The target is a bacterial DUF465 domain-containing protein.

Target sequence: MERREEELIQQHLNHDDELKAVYEEHLQLKNKLLEYRSKHYLTLEEEMEEKRIHKLKLASKDRMMVILGRYQGRSLAGAAK

Starting binder: QSFADYLEIFRALRREARKNGASFSDFERELRRRVKKLIRGADGPEAAEIEETFQFLFDFYKDDLKEILDDDDDDDDEEDQ

Co-folded model of the target and the binder:
């Protein structure tokens, strides 16, 4: 469980609507994958959709990281004071 | 700027791992090798920034990368292999 990852995201949800929207999208994708993983058997269509959702979930993390990267750079620059 | 460069390096390593069918362990090994190479070209403060940045990226993406790189992990040798 990525407690550190979630804490960083939570720090910015209040004031970054773009991050909030992407984070909510990410959670929906994560929950959909958990539904597939709870099944004993997936149809071919479900397997294809699962692979698609894995790609979308990774893309959502890339979007979040670009947004979060804006804060990380500022944080490191602030440390130089 | 430098964060964006590090993120792009991380994403390139991820793309190569997927293209080559590498495991998560292989990805982690290549990431460490690449970080070590970057640090050799850096002074002390820059080296610390590089290590911190890539550790953050690794922790952020870790769970999704395990799922994607070990996607057809059907637990064939959990006991010994």
């Amino acid at each position: 469980m990525e407690r550190r990852e979630e804490e960083l995201i939570q720090q910015h949800l209040n004031h970054d609507d773009e991050l909030k929207a992407v984070y909510e999208e990410h959670l929906q994708l994560k929950n959909k994958l958990l539904e597939y993983r709870s099944k004993h058997y997936l149809t071919l269509e479900e397997e294809m959709e699962e692979k698609r959702i894995h790609k979308l979930k990774l893309a959502s993390k890339d979007r979040m990281m670009v947004i979060l990267g804006r804060y990380q750079g500022r944080s490191l620059a602030g440390a130089a004071k | 700027q430098s964060f964006a460069d590090y993120l792009e390096i991380f994403r390139a390593l991820r793309r190569e791992a997927r293209k080559n069918g590498a495991s998560f362990s292989d990805f982690e090994r290549e990431l460490r090798r690449r970080v070590k190479k970057l640090i050799r070209g850096a002074d002390g403060p820059e080296a610390a920034e590089i290590e911190e940045t890539f550790q953050f990226l690794f922790d952020f993406y870790k769970d999704d990368l395990k799922e994607i790189l070990d996607d057809d992990d059907d637990d064939d040798d959990e006991e010994d292999q």

Every structure and outcome here is predicted by computation, and none has been measured.

The first design is L57R, and predicted affinity falls sharply. In the starting binder, which is the initial reference, L57 rests against the target's M65. With arginine there, no reliable complex emerges, plausibly because a charged group is a poor partner for a greasy methionine.

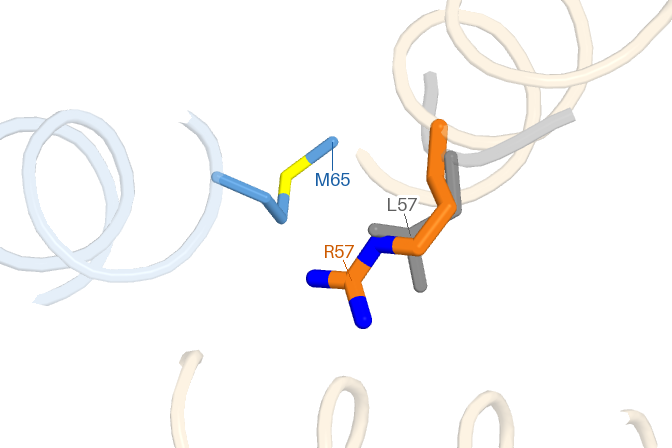
L57R beside target M65, with the old side chain gray, the new one orange and target residues blue. Here and below, any dashes link polar atoms that lie close in one sampled model; the text goes by what most predictions agree on, which may be fewer bonds.

E49D leaves predicted affinity about where it was. Neither glutamate nor the shorter aspartate makes lasting contact with the target, and the charge is the same. The reference stays.

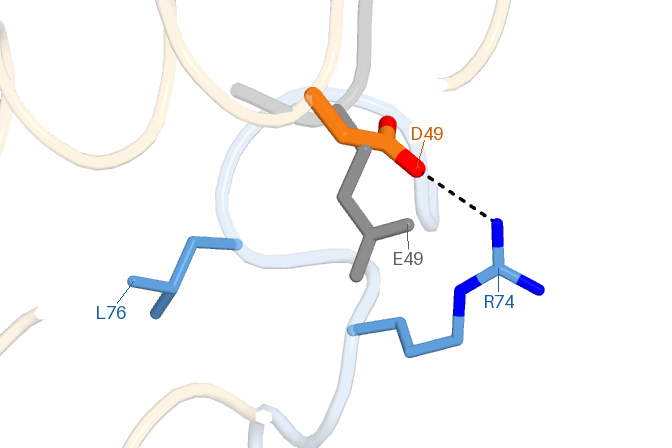
E49D, with target R74 and L76.

With R18Q, predicted affinity holds level. Binder R18 sits near the target's K55, another positive charge, while neutral glutamine only grazes target L58. Removing that apparent repulsion brings no clear benefit, so the change is dropped.

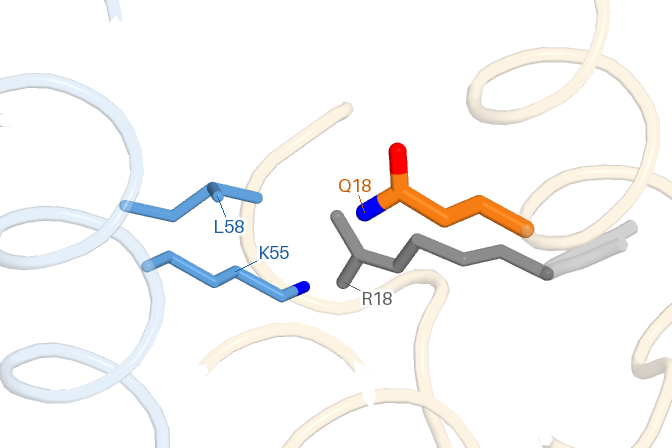
R18Q, with target K55 and L58.

R11H/D63K makes little difference to predicted affinity. Histidine gives up R11's salt bridge to the target's D62, while the new lysine reaches target E2, where D63 had no regular partner. The effects may cancel, or both may be small. Neither change is kept.

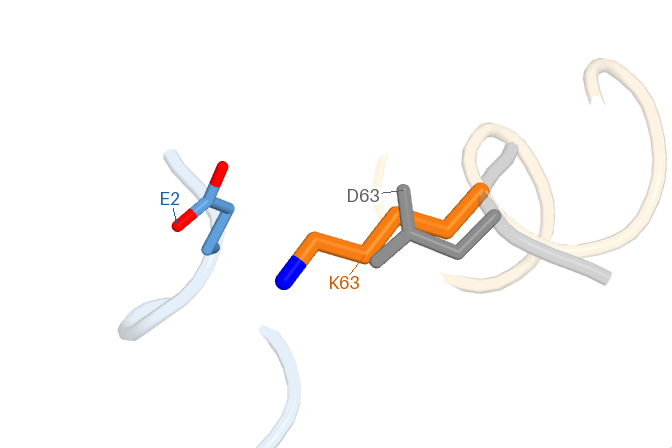
D63K, with target E2.

For F56G, predicted affinity falls. The binder's phenylalanine lies against target L8, M65 and Q72, and glycine loses them all. The missing hydrophobic cover is the likely cost, though glycine can also loosen the helix it sits in.

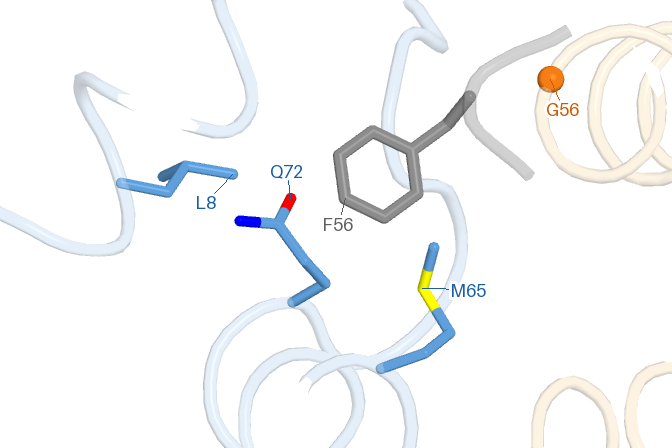
F56G, with target L8, M65 and Q72.

Predicted affinity falls with I68P. Isoleucine meets the target's L58, whereas proline merely brushes target H54. The binder settles differently, and its Y61 loses L58 too. Proline lacks a backbone NH, so it may be distorting the third helix as well as removing a nonpolar contact.

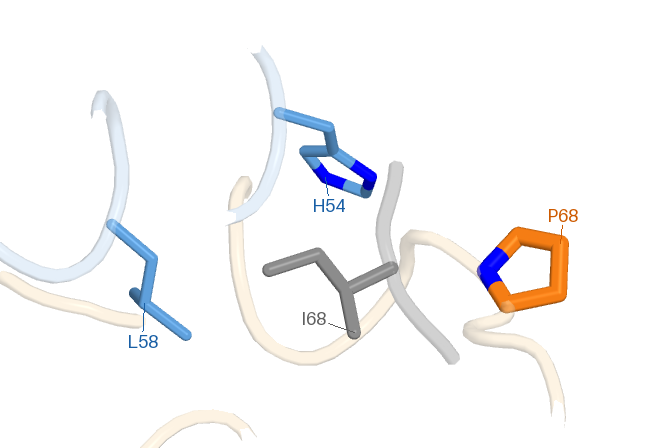
I68P, with target H54 and L58.

F3W/F60Y leaves predicted affinity essentially unchanged. Tryptophan keeps F3's contacts with target M65 and G69 and extends to L76. Tyrosine retains F60's hold on target E5, K61 and M65, trades L68 for M1, and adds a hydrogen bond to the K61 backbone. The larger aromatics seem tolerated, but are not carried forward.

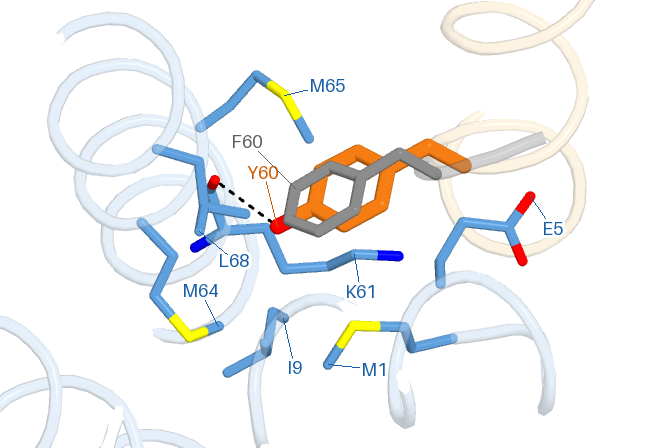
F60Y, with target M1, E5, I9, K61, M64, M65 and L68.

With R11Y/R14V/Y61W, predicted affinity falls. Both arginines formed salt bridges to the target's D62. Tyrosine at 11 offers a neutral hydrogen bond instead, and valine at 14 reaches neither D62 nor target L58. Tryptophan loses Y61's hydrogen bond to D62 and its contact with target M65, and the binder moves. Weaker pairing with D62 is a plausible cause, but no single change can be blamed.

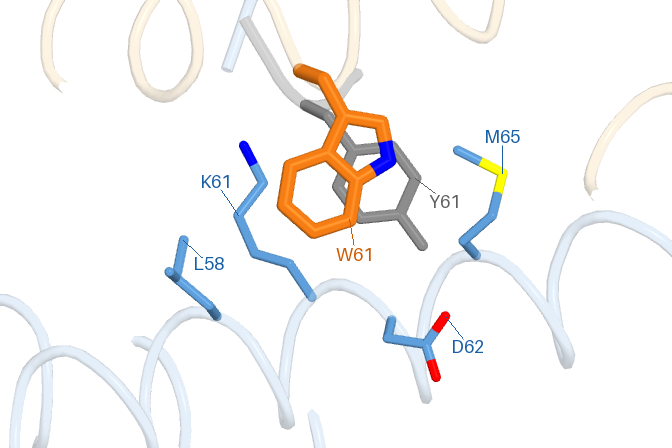
Y61W, with target L58, K61, D62 and M65.

Next is D59N, and predicted affinity rises. The aspartate only skimmed target E5, whereas asparagine sits against both E2 and E5. Shedding a negative charge beside these glutamates probably lets this part of the third helix approach. Binder K62 now meets target E2 as well, and binder D63 hydrogen bonds to the backbone of target M1. This becomes the reference.

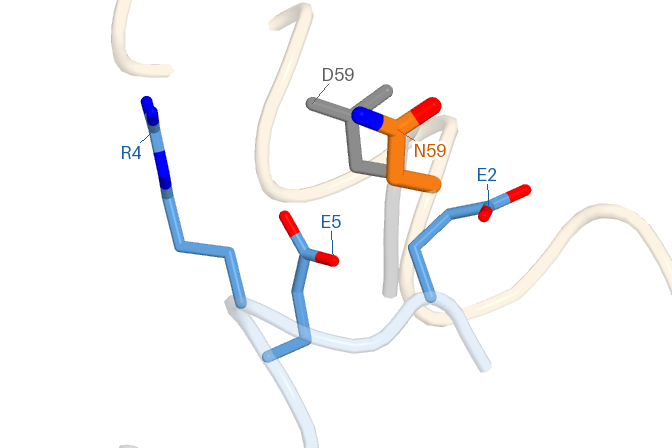
D59N, with target E2, R4 and E5.

On that background, predicted affinity rises with F3M/D64E/D76N. Glutamate keeps D64's salt bridges to target K57 and K61, and its longer chain also reaches L58. Nearby, binder E67 gains a hydrogen bond to target H54 and a salt bridge to K57. Methionine swaps F3's contacts with target M65, G69 and Q72 for L76, while binder position 76, in a loop, stays out of the interface. D64E offers the readiest explanation but is not tested alone. All three changes enter the reference.

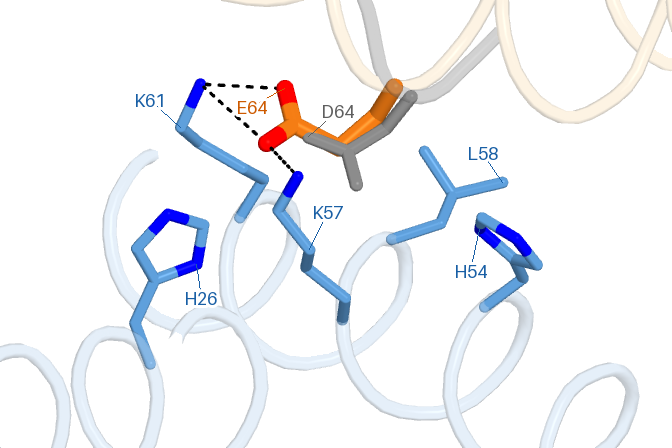
D64E, with target H26, H54, K57, L58 and K61.

E46V/F60Y/Y61L sends predicted affinity down steeply, leaving no dependable binding arrangement. Binder E46 had no regular target contact, and F60Y was tolerated earlier alongside F3W. Suspicion therefore falls on Y61L: leucine cannot reproduce the tyrosine's hydrogen bond to target D62, and has less surface to spread over L58, K61 and M65.

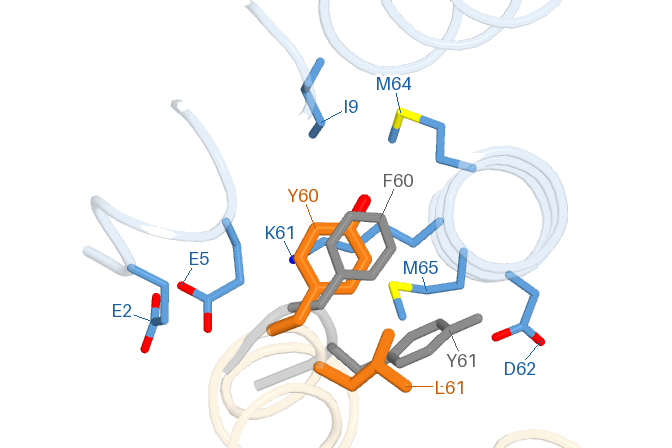
F60Y and Y61L, with target E2, E5, I9, K61, D62, M64 and M65.

Predicted affinity falls a long way with R14Y/E49Q/I68T. Tyrosine loses R14's salt bridge to target D62 and only grazes L58. The smaller, more polar threonine hardly reaches target H54, where I68 lay against both H54 and K55. Binder E67 also loses its hydrogen bond to H54, and binder Y61 its contact with L58. Position 49 was peripheral anyway, so the damage probably comes from 14, 68 or both.

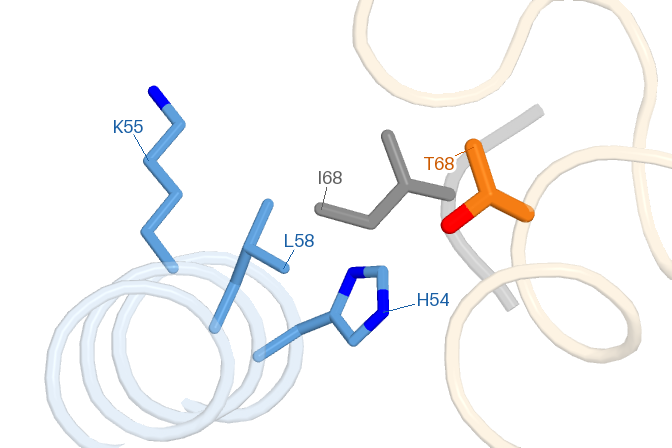
I68T, with target H54, K55 and L58.

R18I/F60H/L65P brings a large fall in predicted affinity, and the binder cannot be placed with any certainty. Its R18 and L65 touched the target only lightly, but F60 nestled among target M1, E5, I9, K61, M65 and L68. A smaller, polar ring in that largely hydrophobic site could explain the loss, as could a proline within the third helix.

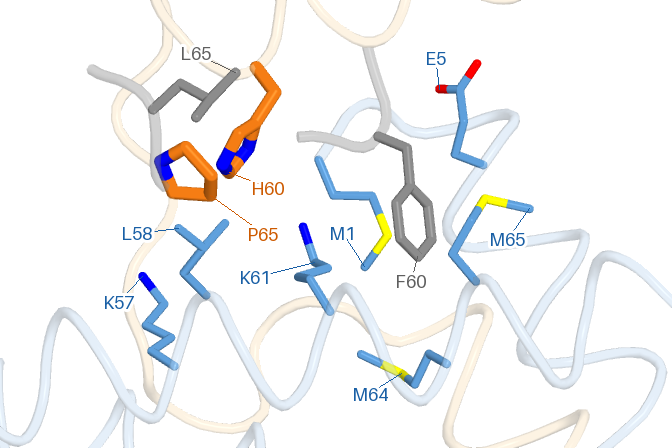
F60H and L65P laid onto the reference's pose, with target M1, E5, K57, L58, K61, M64 and M65.

For E49A/F56R/E67I, predicted affinity falls heavily. Arginine abandons F56's place against target E5, L8, M65 and L76 and ends up beside the like charge of target R4. Isoleucine still touches target H54 but cannot make E67's hydrogen bond to it or the salt bridge to K57. The binder repositions, and its F60 loses target I9 and L68. With position 49 still marginal, the other two changes are the likelier causes.

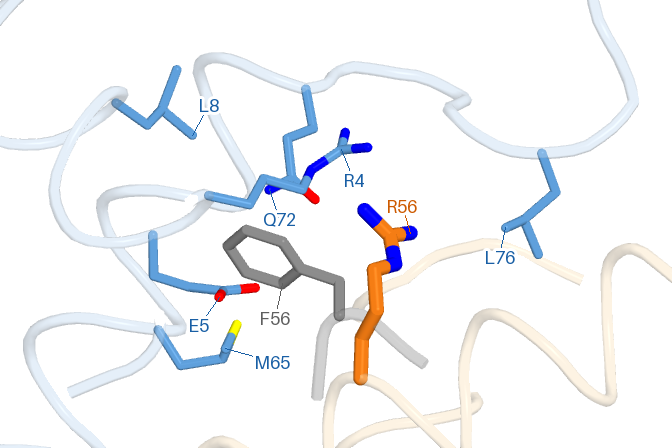
F56R, with target R4, E5, L8, M65, Q72 and L76.

Under F56L/F60H, predicted affinity falls drastically, and no convincing complex forms. The two binder phenylalanines sit a helical turn apart and together cover target L8, I9, M65 and L68. Leucine and histidine probably fill that surface less well, although their separate effects are unknown.

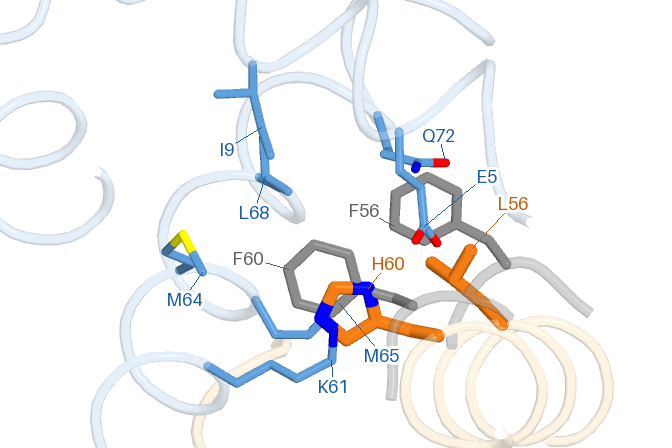
F60H and F56L, with target E5, I9, K61, M64, M65, L68 and Q72.

With L7H/R14Y, predicted affinity rises. Histidine keeps L7's contact with target M65 and adds D62. Tyrosine lies against target L58, as R14 did, and replaces the salt bridge to D62 with a hydrogen bond. Elsewhere on the first helix, binder R11 now rests against D62, and M3 reaches target G69 and Q72. R14Y also appeared in the much poorer R14Y/E49Q/I68T design, so its value may depend on its companions, and I68T now looks more suspect there. Both changes are kept.

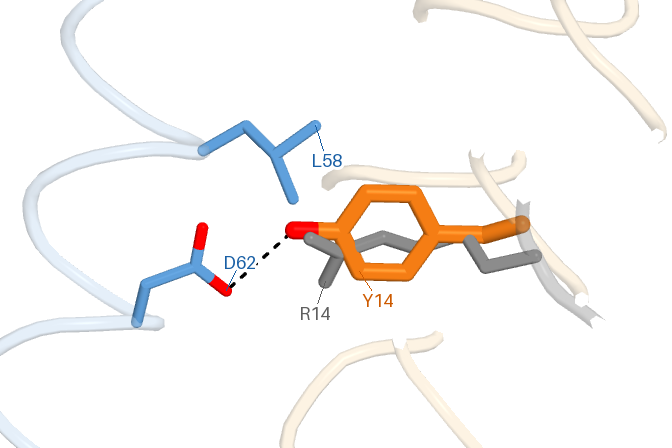
R14Y, with target L58 and D62.

That design is the best overall. It carries F3M/L7H/R14Y/D59N/D64E/D76N, and its predicted affinity is far above that of the starting binder, with a confidently modelled interface.

Final binder: QSMADYHEIFRALYREARKNGASFSDFERELRRRVKKLIRGADGPEAAEIEETFQFLFNFYKDELKEILDDDDDDNDEEDQ

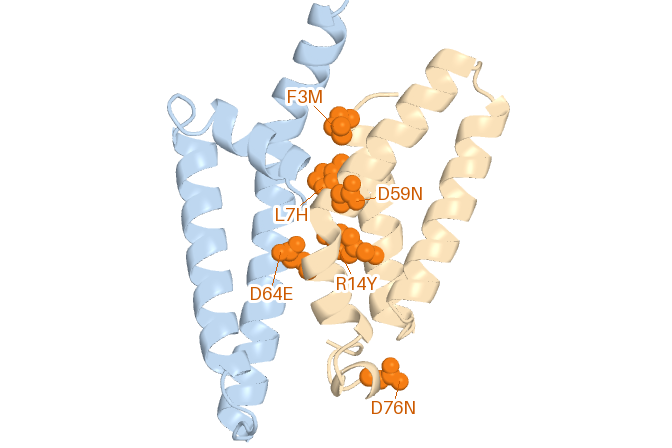
The whole final complex, with the target pale blue, the binder pale orange and side chains that differ from the start as orange spheres.

The predictions favor a hydrophobic center on the binder's third helix: phenylalanine at 56, leucine at 57 and a large aromatic at 60, covering target M65 and the neighboring L8, I9 and L68. Tyrosine at binder 61 links that center to target L58 and D62, and isoleucine at 68 extends it to H54 and L58.

Around this center, they favor matching the target's polar groups. Neutral asparagine at binder 59 suits target E2 and E5, and glutamates at 64 and 67 suit the target's H54, K57 and K61 patch. On the first helix, the best design gathers H7, R11 and Y14 around target D62, though their individual contributions are unresolved. Binder positions 18 and 49 appear to offer little.

The predictions argue against glycine at binder 56 and arginine at 57, and against proline at 68. Arginine at 56, histidine at 60, leucine or tryptophan at 61, proline at 65 and threonine at 68 appear only in poorer combinations, so they are best avoided too, on less direct evidence.